How can an antibody grip a surface where exposed aromatic and aliphatic side chains lie among lysines and arginines? It must cover the greasy groups without stranding a charge. The target posing this problem is a RelE/ParE family toxin from a type II toxin-antitoxin system of Flavobacteriaceae.

Target: MGVYKLSSKASVDIAEIFEYGISKFGLNQARYYLKEMEECFTMLPVRPELRREAFYLYKSLYRYRFKSHVIFYTLDGNEAFIIRVLGQYMDFSKHI

Starting antibody Fv: VH: EVQLVESGGVLVKPGGSLKLSCAASGFPLSNYLMSWVRQTPEKRLEWVATIDPIYGATYYTDDVKGRFTVSRDNARNNLFLQMSHLRSEDTGIYYCSRVDDDTASLFWGRGTTLTVSS VL: DIQMTQSPTSLSVSVGETVTITCRISENAKNYLAWYQQKEGKSPQLLVYAASNLADGVPSRFSGSGSGTQYSLKINSLQSEDFGNYYCQHVSKGIVTFGGGTKVEIK

Here is the predicted structure of the unmutated complex.
Amino acid sequence: MGVYKLSSKASVDIAEIFEYGISKFGLNQARYYLKEMEECFTMLPVRPELRREAFYLYKSLYRYRFKSHVIFYTLDGNEAFIIRVLGQYMDFSKHI
Amino acid sequence: EVQLVESGGVLVKPGGSLKLSCAASGFPLSNYLMSWVRQTPEKRLEWVATIDPIYGATYYTDDVKGRFTVSRDNARNNLFLQMSHLRSEDTGIYYCSRVDDDTASLFWGRGTTLTVSS
Amino acid sequence: DIQMTQSPTSLSVSVGETVTITCRISENAKNYLAWYQQKEGKSPQLLVYAASNLADGVPSRFSGSGSGTQYSLKINSLQSEDFGNYYCQHVSKGIVTFGGGTKVEIK
Repeated sequence: MGVYKLSSKASVDIAEIFEYGISKFGLNQARYYLKEMEECFTMLPVRPELRREAFYLYKSLYRYRFKSHVIFYTLDGNEAFIIRVLGQYMDFSKHI
Repeated sequence: EVQLVESGGVLVKPGGSLKLSCAASGFPLSNYLMSWVRQTPEKRLEWVATIDPIYGATYYTDDVKGRFTVSRDNARNNLFLQMSHLRSEDTGIYYCSRVDDDTASLFWGRGTTLTVSS
Repeated sequence: DIQMTQSPTSLSVSVGETVTITCRISENAKNYLAWYQQKEGKSPQLLVYAASNLADGVPSRFSGSGSGTQYSLKINSLQSEDFGNYYCQHVSKGIVTFGGGTKVEIK
């Protein structure tokens, strides 16, 4: 597995996802969702065939769909730099 | 259901100002690349302005720079186009659009008509 | 600056004919190329996305093709409801670009 770092904005995004998950589904479900998301972050740099270029936004920005969110990231060797984690739906409970 | 509904288009005299609105429903507007596109009376489609979901960066076609400002209100899920120093060539139907993350194609609103005439 | 050249500008054709509209773009579009149909008084409607994928509900007589800098929309056996304007579209680095449009008139 690879390593990852979070941008300031991604850290805020993830905190908001966690807070929403606690309020909607409870602490245990919210922790589980974040655990799977973190596993995804470590997988991305070692599975480059899964990346898709977000060419319509920025050069060398990649995107990966994780459940109801899109992870925007860059790669540097075995490290993913997570730029944003953005929800795709108003109510993501239908997509967990 | 995903919807985009534009409003605010009217007849305005040259040199005037106007703010267009786009109400988005069914998706969080701030998490997508959102654009304003206009259609001229000659039926040409012209990109006007874009705001991105990554940093909130804004982009403008050259002939509107300094006159138009795109912005959004995340709490109300609205997109705006503030226009000033309007010219007759700004006349057209203004569409709000969402760029799809997977295909980079556009989801179009209904349009709102702006006429700039004496 | 990205430039898109769409041709022809207009067509006058009979029902049953096959038409091809082309779109040339000044850089590699990486298949981020869409086609739209617009009927009078309506918003543009997506026909083809990612160069060759038919949008839901679009008749199979429509097809898209191409790669790199050149793309085409083909309408096999044109029907009376296919009259209207057609546009190609690309987006790159926050900028949306359109072809000049093709007016298709039924003769």

All structures and binding effects here come from computation, and none from laboratory measurement. Numbering is sequential along each chain. Antibody residues are marked heavy or light; unmarked residues belong to the target. Each candidate is built on, and compared with, the best design so far, called the reference.

Claim: heavy p.Tyr59Asn/p.Asp101Tyr with light p.Ser92Trp binds about as well as the reference. True or false?

Prediction: True, and the starting design stays. In CDR-H3, heavy Tyr101 reaches Val70, Phe72 and Gln88 but gives up hydrogen bonds to Arg63 and, through its side chain, Tyr56. Heavy Asn59 loses the bond to Tyr58, while light Trp92 keeps contact with Phe55. Gains and losses may cancel.

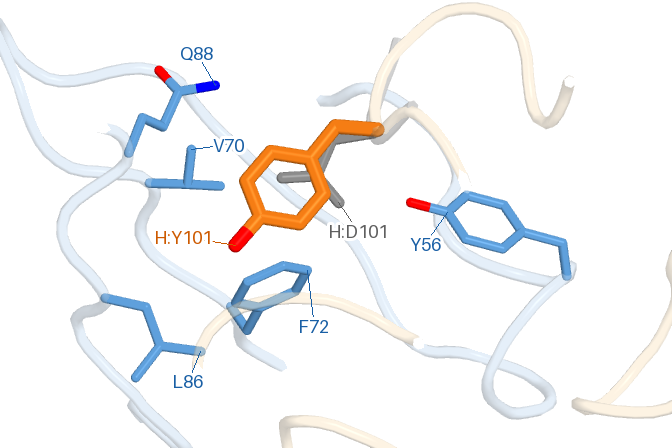
Heavy p.Asp101Tyr with Tyr56, Val70, Phe72 and Gln88; close-ups show old side chains in gray, new ones in orange and target residues in blue. In every panel, a dashed line is a polar contact in that particular model; the text follows the consensus of the predictions, so the two can differ.

May I ask whether heavy p.Ile54Arg binds less or more avidly than the reference?

Prediction: Far less avidly. Heavy Ile54, in CDR-H2, nestles among Leu57, Tyr58, Leu61, Phe72 and Arg84, with its backbone hydrogen-bonded to Arg84. Arginine yields no reliable model of the complex. A long cation probably suits neither the greasy pocket nor the positive neighbour.

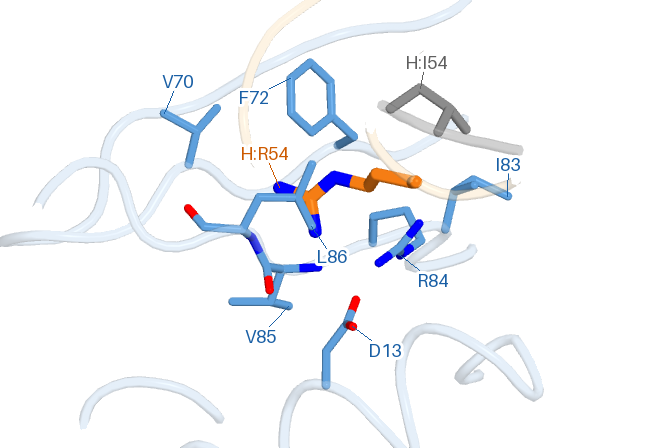
Heavy p.Ile54Arg, laid onto the reference pose, with Phe72, Ile83, Arg84 and Leu86.

Does heavy p.Phe27Leu/p.Ala57Trp with light p.Ser92Asp leave binding better or worse?

Prediction: Much worse. Heavy position 27 remains peripheral, and heavy Trp57 gains contact with Tyr58, but light Asp92 only grazes Phe55. Heavy Leu33 and heavy Ile54 exchange Leu57 for Tyr56, suggesting a disturbed central fit, though no single mutation can be blamed.

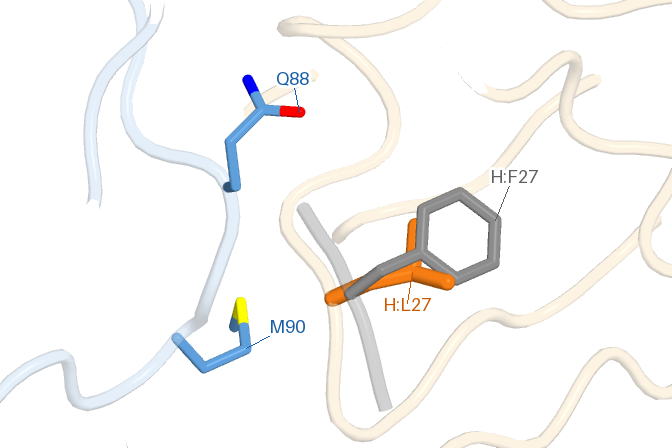
Heavy p.Phe27Leu with Gln88 and Met90.

Claim: heavy p.Ile54Val/p.Val99Trp/p.Asp102Glu and the reference bind about equally. True or false?

Prediction: False; the candidate binds far worse. It shortens the pocket residue, adds bulk near Tyr56, and lengthens the CDR-H3 acid that pairs with Arg63 and Arg65. No dependable binding arrangement emerges, so contacts cannot identify the cause.

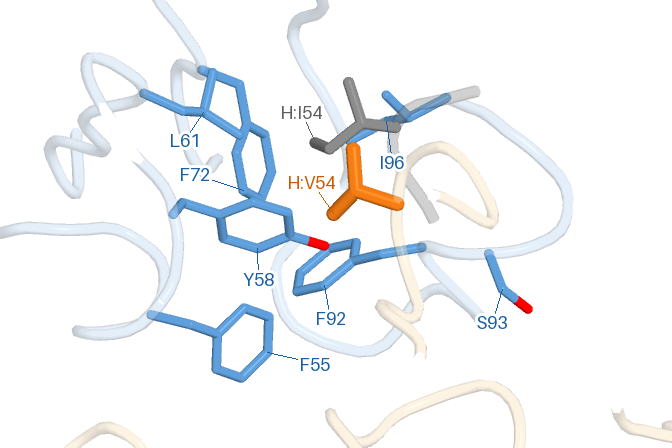
Heavy p.Ile54Val with Phe55, Tyr58, Leu61 and Phe72.

Would you expect light p.Lys93Glu to bind less or more avidly?

Prediction: More avidly, and it becomes the reference. This CDR-L3 position keeps its backbone hydrogen bonds with Phe55 and Tyr56, and the glutamate now lies against Lys59. Replacing a positive charge with a negative one beside a lysine plausibly helps, although no salt bridge appears.

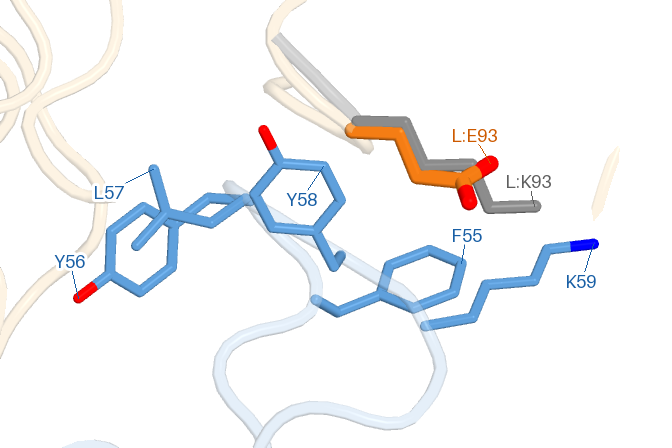
Light p.Lys93Glu with Phe55, Tyr56 and Lys59.

Tell me whether heavy p.Phe27Trp/p.Pro28Ala/p.Tyr32Ile makes binding better or worse.

Prediction: Much worse. These CDR-H1 residues face the loop from Gln88 to Met90. Heavy Ala28 loses proline's close fit there, heavy Ile32 loses all of tyrosine's contact with Gln88, and heavy Trp27 merely brushes the loop. This edge of the interface seems to come loose.

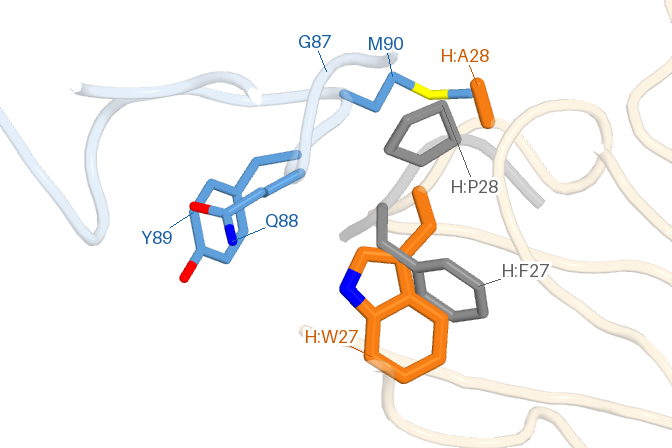
Heavy p.Pro28Ala/p.Phe27Trp with Gln88, Tyr89 and Met90.

Claim: heavy p.Leu33Trp binds about as well as the reference. True or false?

Prediction: False; it binds far worse. The CDR-H1 leucine rests against Tyr56 and Leu57. Tryptophan touches Leu57, Tyr58 and Phe72, but heavy Pro53 loses Leu57 and heavy Ile54 loses both Leu57 and Leu61. The large ring apparently crowds its neighbours away from the pocket.

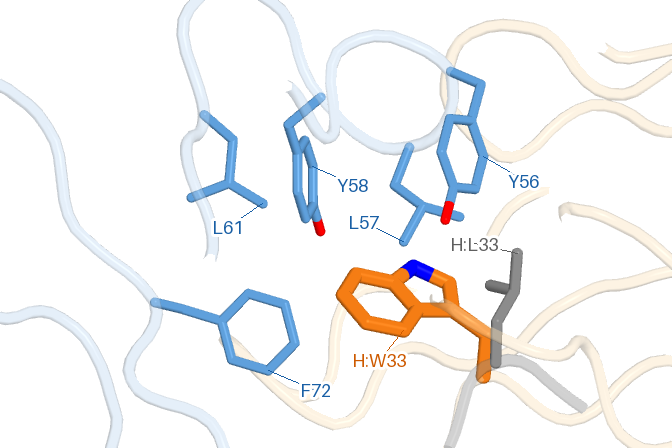
Heavy p.Leu33Trp with Tyr56, Leu57, Tyr58 and Phe72.

May I ask whether heavy p.Tyr32Phe/p.Asp101Asn with light p.Ser92Val binds less or more avidly?

Prediction: More avidly, and all three mutations carry forward. Heavy Phe32 gives up its hydrogen bonds to Gln88 but stays against it, while heavy Asn101 bonds to Gln88 as well as Tyr56. Light Val92 meets Phe55 more fully than serine does. Together these seem to outweigh the lost salt bridge between heavy Asp102 and Arg63.

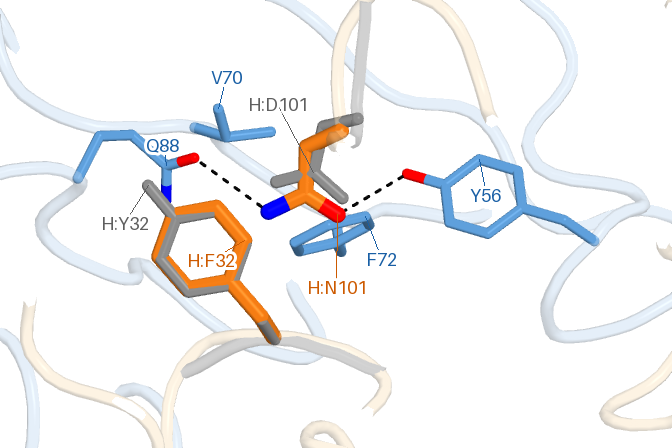
Heavy p.Asp101Asn/p.Tyr32Phe with Tyr56, Val70, Phe72 and Gln88.

Is binding better or worse with heavy p.Tyr55Phe?

Prediction: Neither; it looks about equal, and tyrosine stays. Both rings at this CDR-H2 position lie against Lys9 and Tyr58, and phenylalanine also touches Ile83. The hydroxyl appears dispensable.

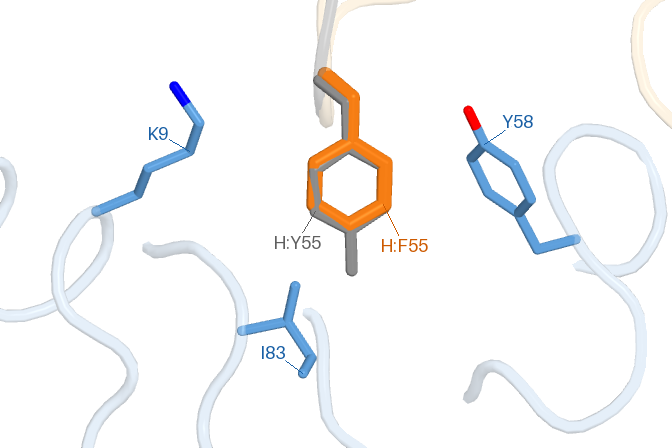
Heavy p.Tyr55Phe with Lys9, Tyr58 and Ile83.

Claim: heavy p.Phe32Tyr/p.Asn101Asp with light p.Glu93Lys matches the reference in binding. True or false?

Prediction: False; it binds far worse. Heavy Tyr32 regains its bonds to Gln88 and heavy Asp102 its bridge to Arg63. However, heavy Asp101 lacks asparagine's bond to Gln88, and light Lys93 loses the backbone bond with Phe55. Restored polar contacts need not pay, and light Val92, still present, does not preserve the gain by itself.

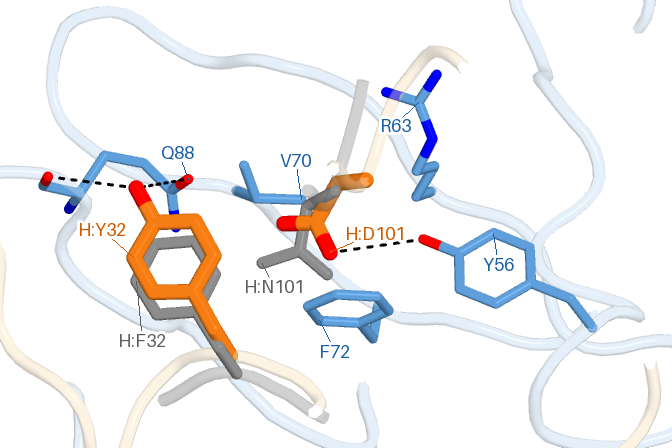
Heavy p.Asn101Asp/p.Phe32Tyr with Tyr56, Arg63 and Gln88.

Would you expect heavy p.Asp52Gln/p.Ile54Leu/p.Asn101Ile to bind less or more avidly?

Prediction: Far less avidly. Heavy Gln52 loses aspartate's hydrogen bond to Tyr58, heavy Leu54 leaves the pocket for Lys9, and heavy Ile101 finds no lasting partner. Leucine is as greasy as isoleucine, so shape may matter, but the accompanying mutations could also displace it.

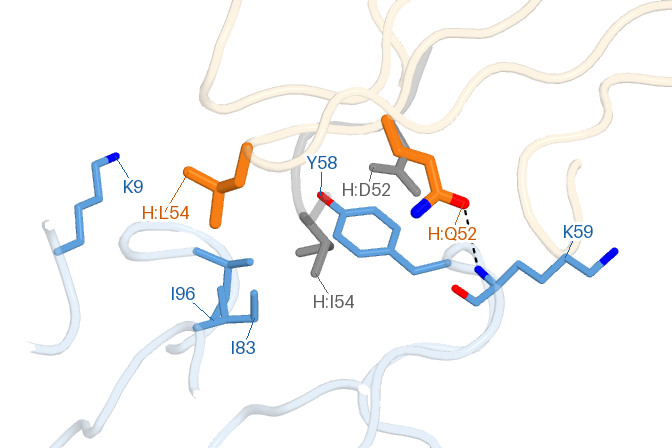
Heavy p.Ile54Leu/p.Asp52Gln with Lys9, Tyr58 and Ile83, the old binder laid onto the new pose.

Tell me whether heavy p.Asn31Thr/p.Phe32His with light p.Glu93Lys leaves binding better or worse.

Prediction: Much worse. Heavy Thr31 still touches Leu86 but lacks asparagine's bond to the Gly87 backbone, heavy His32 drops away from Gln88, and light Lys93 again loses its bond with Phe55. CDR-H2 also loses contacts with Arg84 and Leu86, so the damage looks distributed.

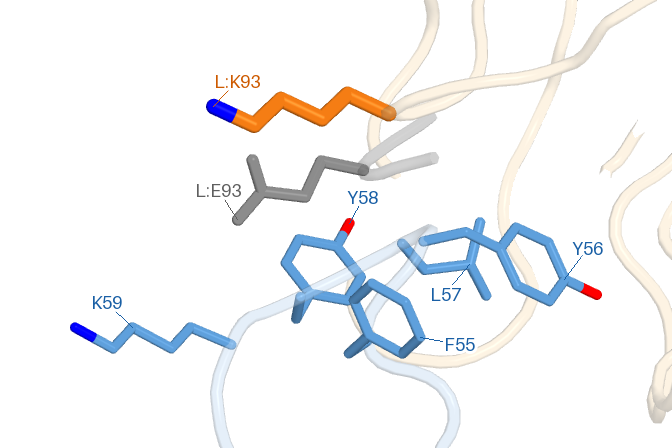
Light p.Glu93Lys with Phe55, Tyr56 and Lys59.

Claim: heavy p.Asp52Ser/p.Ile54Ser/p.Asp102Arg and the reference bind about equally. True or false?

Prediction: False; the candidate binds far worse. No trustworthy complex is modelled. The serines replace a partner of Tyr58 and the pocket's hydrophobic filling, while arginine replaces the acid paired with Arg65. An empty pocket and charge repulsion are both plausible causes.

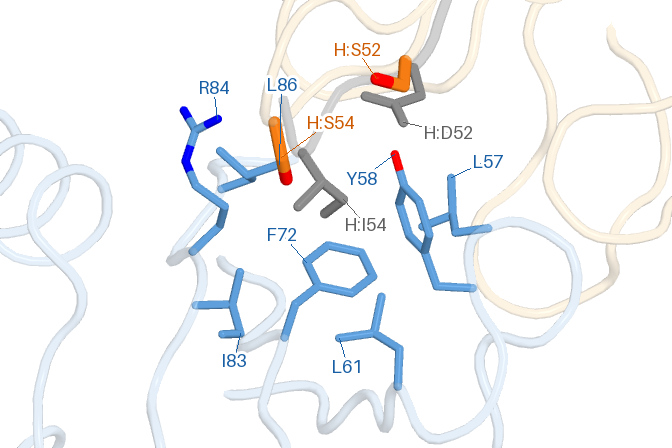
Heavy p.Ile54Ser/p.Asp52Ser, laid onto the reference pose, with Leu57, Tyr58, Leu61, Phe72 and Arg84.

May I ask whether heavy p.Pro28Thr/p.Tyr55Leu with light p.Val92Tyr binds less or more avidly?

Prediction: Less avidly. Heavy Thr28 loses proline's hold on Gln88 and Tyr89, and heavy Leu55 only skims Lys9 and Tyr58. Light Tyr92 keeps contact with Phe55. A new bond from light Tyr32 to Arg63 apparently cannot make up for the thinner packing.

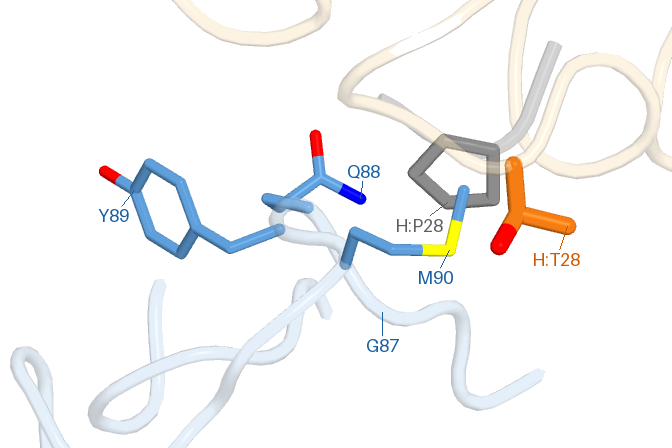
Heavy p.Pro28Thr with Gln88, Tyr89 and Met90.

Does light p.Tyr32Leu leave binding better or worse?

Prediction: Worse. The CDR-L1 tyrosine lies against Phe55, whereas leucine loses that contact and just grazes Tyr56. A broad aromatic face probably covers the exposed ring better than a short, branched chain can.

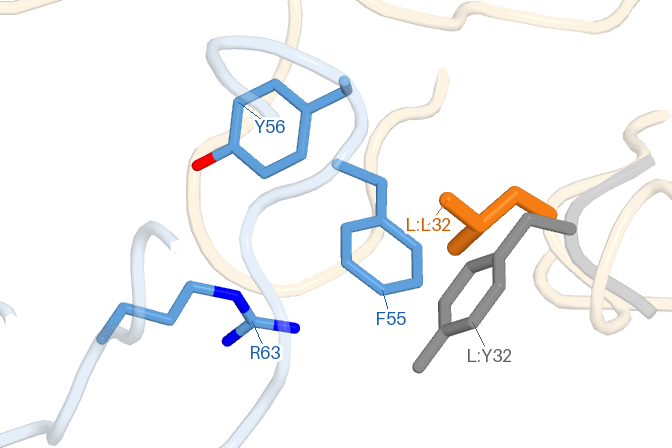
Light p.Tyr32Leu with Phe55, Tyr56 and Arg63.

Claim: heavy p.Gly26Asp/p.Ala104Ile with light p.Gly94His binds about as well as the reference. True or false?

Prediction: False; it binds better and becomes the reference. In CDR-H3, heavy Ile104 extends alanine's contact with Tyr56 to Arg63. Light His94 keeps glycine's backbone bond with Tyr56, adds a bond to the Leu57 backbone, and lies against Leu57 and Tyr58. Heavy Asp26 stays marginal, near Met90. The larger side chains plausibly fill spare room, although heavy Tyr59 loses its bond to Tyr58 and individual contributions remain unknown.

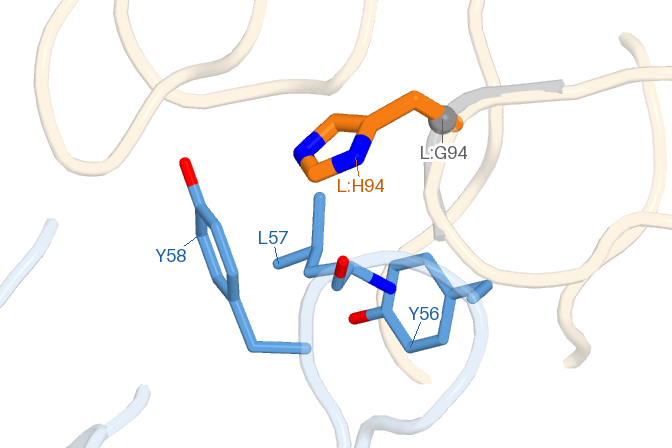
Light p.Gly94His with Tyr56, Leu57 and Tyr58.

The best design overall carries heavy p.Gly26Asp/p.Tyr32Phe/p.Asp101Asn/p.Ala104Ile and light p.Ser92Val/p.Lys93Glu/p.Gly94His. It is predicted to bind far better than the starting antibody, with a confidently modelled interface.

Final design: VH: EVQLVESGGVLVKPGGSLKLSCAASDFPLSNFLMSWVRQTPEKRLEWVATIDPIYGATYYTDDVKGRFTVSRDNARNNLFLQMSHLRSEDTGIYYCSRVDNDTISLFWGRGTTLTVSS VL: DIQMTQSPTSLSVSVGETVTITCRISENAKNYLAWYQQKEGKSPQLLVYAASNLADGVPSRFSGSGSGTQYSLKINSLQSEDFGNYYCQHVVEHIVTFGGGTKVEIK

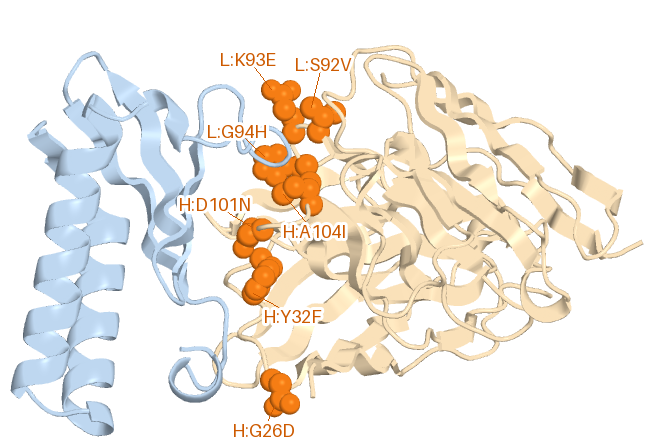
The final complex, with the target pale blue, the binder pale orange and side chains that differ from the start as orange spheres.

What, then, does this target want? The predictions favor isoleucine at heavy 54, filling the pocket of Leu57, Tyr58, Leu61 and Phe72. Around it they favor a modest leucine at heavy 33, aspartate at heavy 52 to bond with Tyr58, and an aromatic ring at heavy 55.

Along the loop from Phe55 to Lys59, they favor backbone hydrogen bonds from CDR-L3, tyrosine at light 32 and glutamate at light 93. Support for light Val92, light His94 and heavy Ile104 comes only from combinations. The same caution applies to heavy Pro28, heavy Asn31, heavy Phe32 and heavy Asn101 near Gly87 and Gln88, and to heavy Asp102 opposite Arg65.

The predictions argue against cations beside the target's basic residues, bulk that crowds the pocket, and removing rings that cover its surface. They favor an added contact when the neighbouring fit survives it.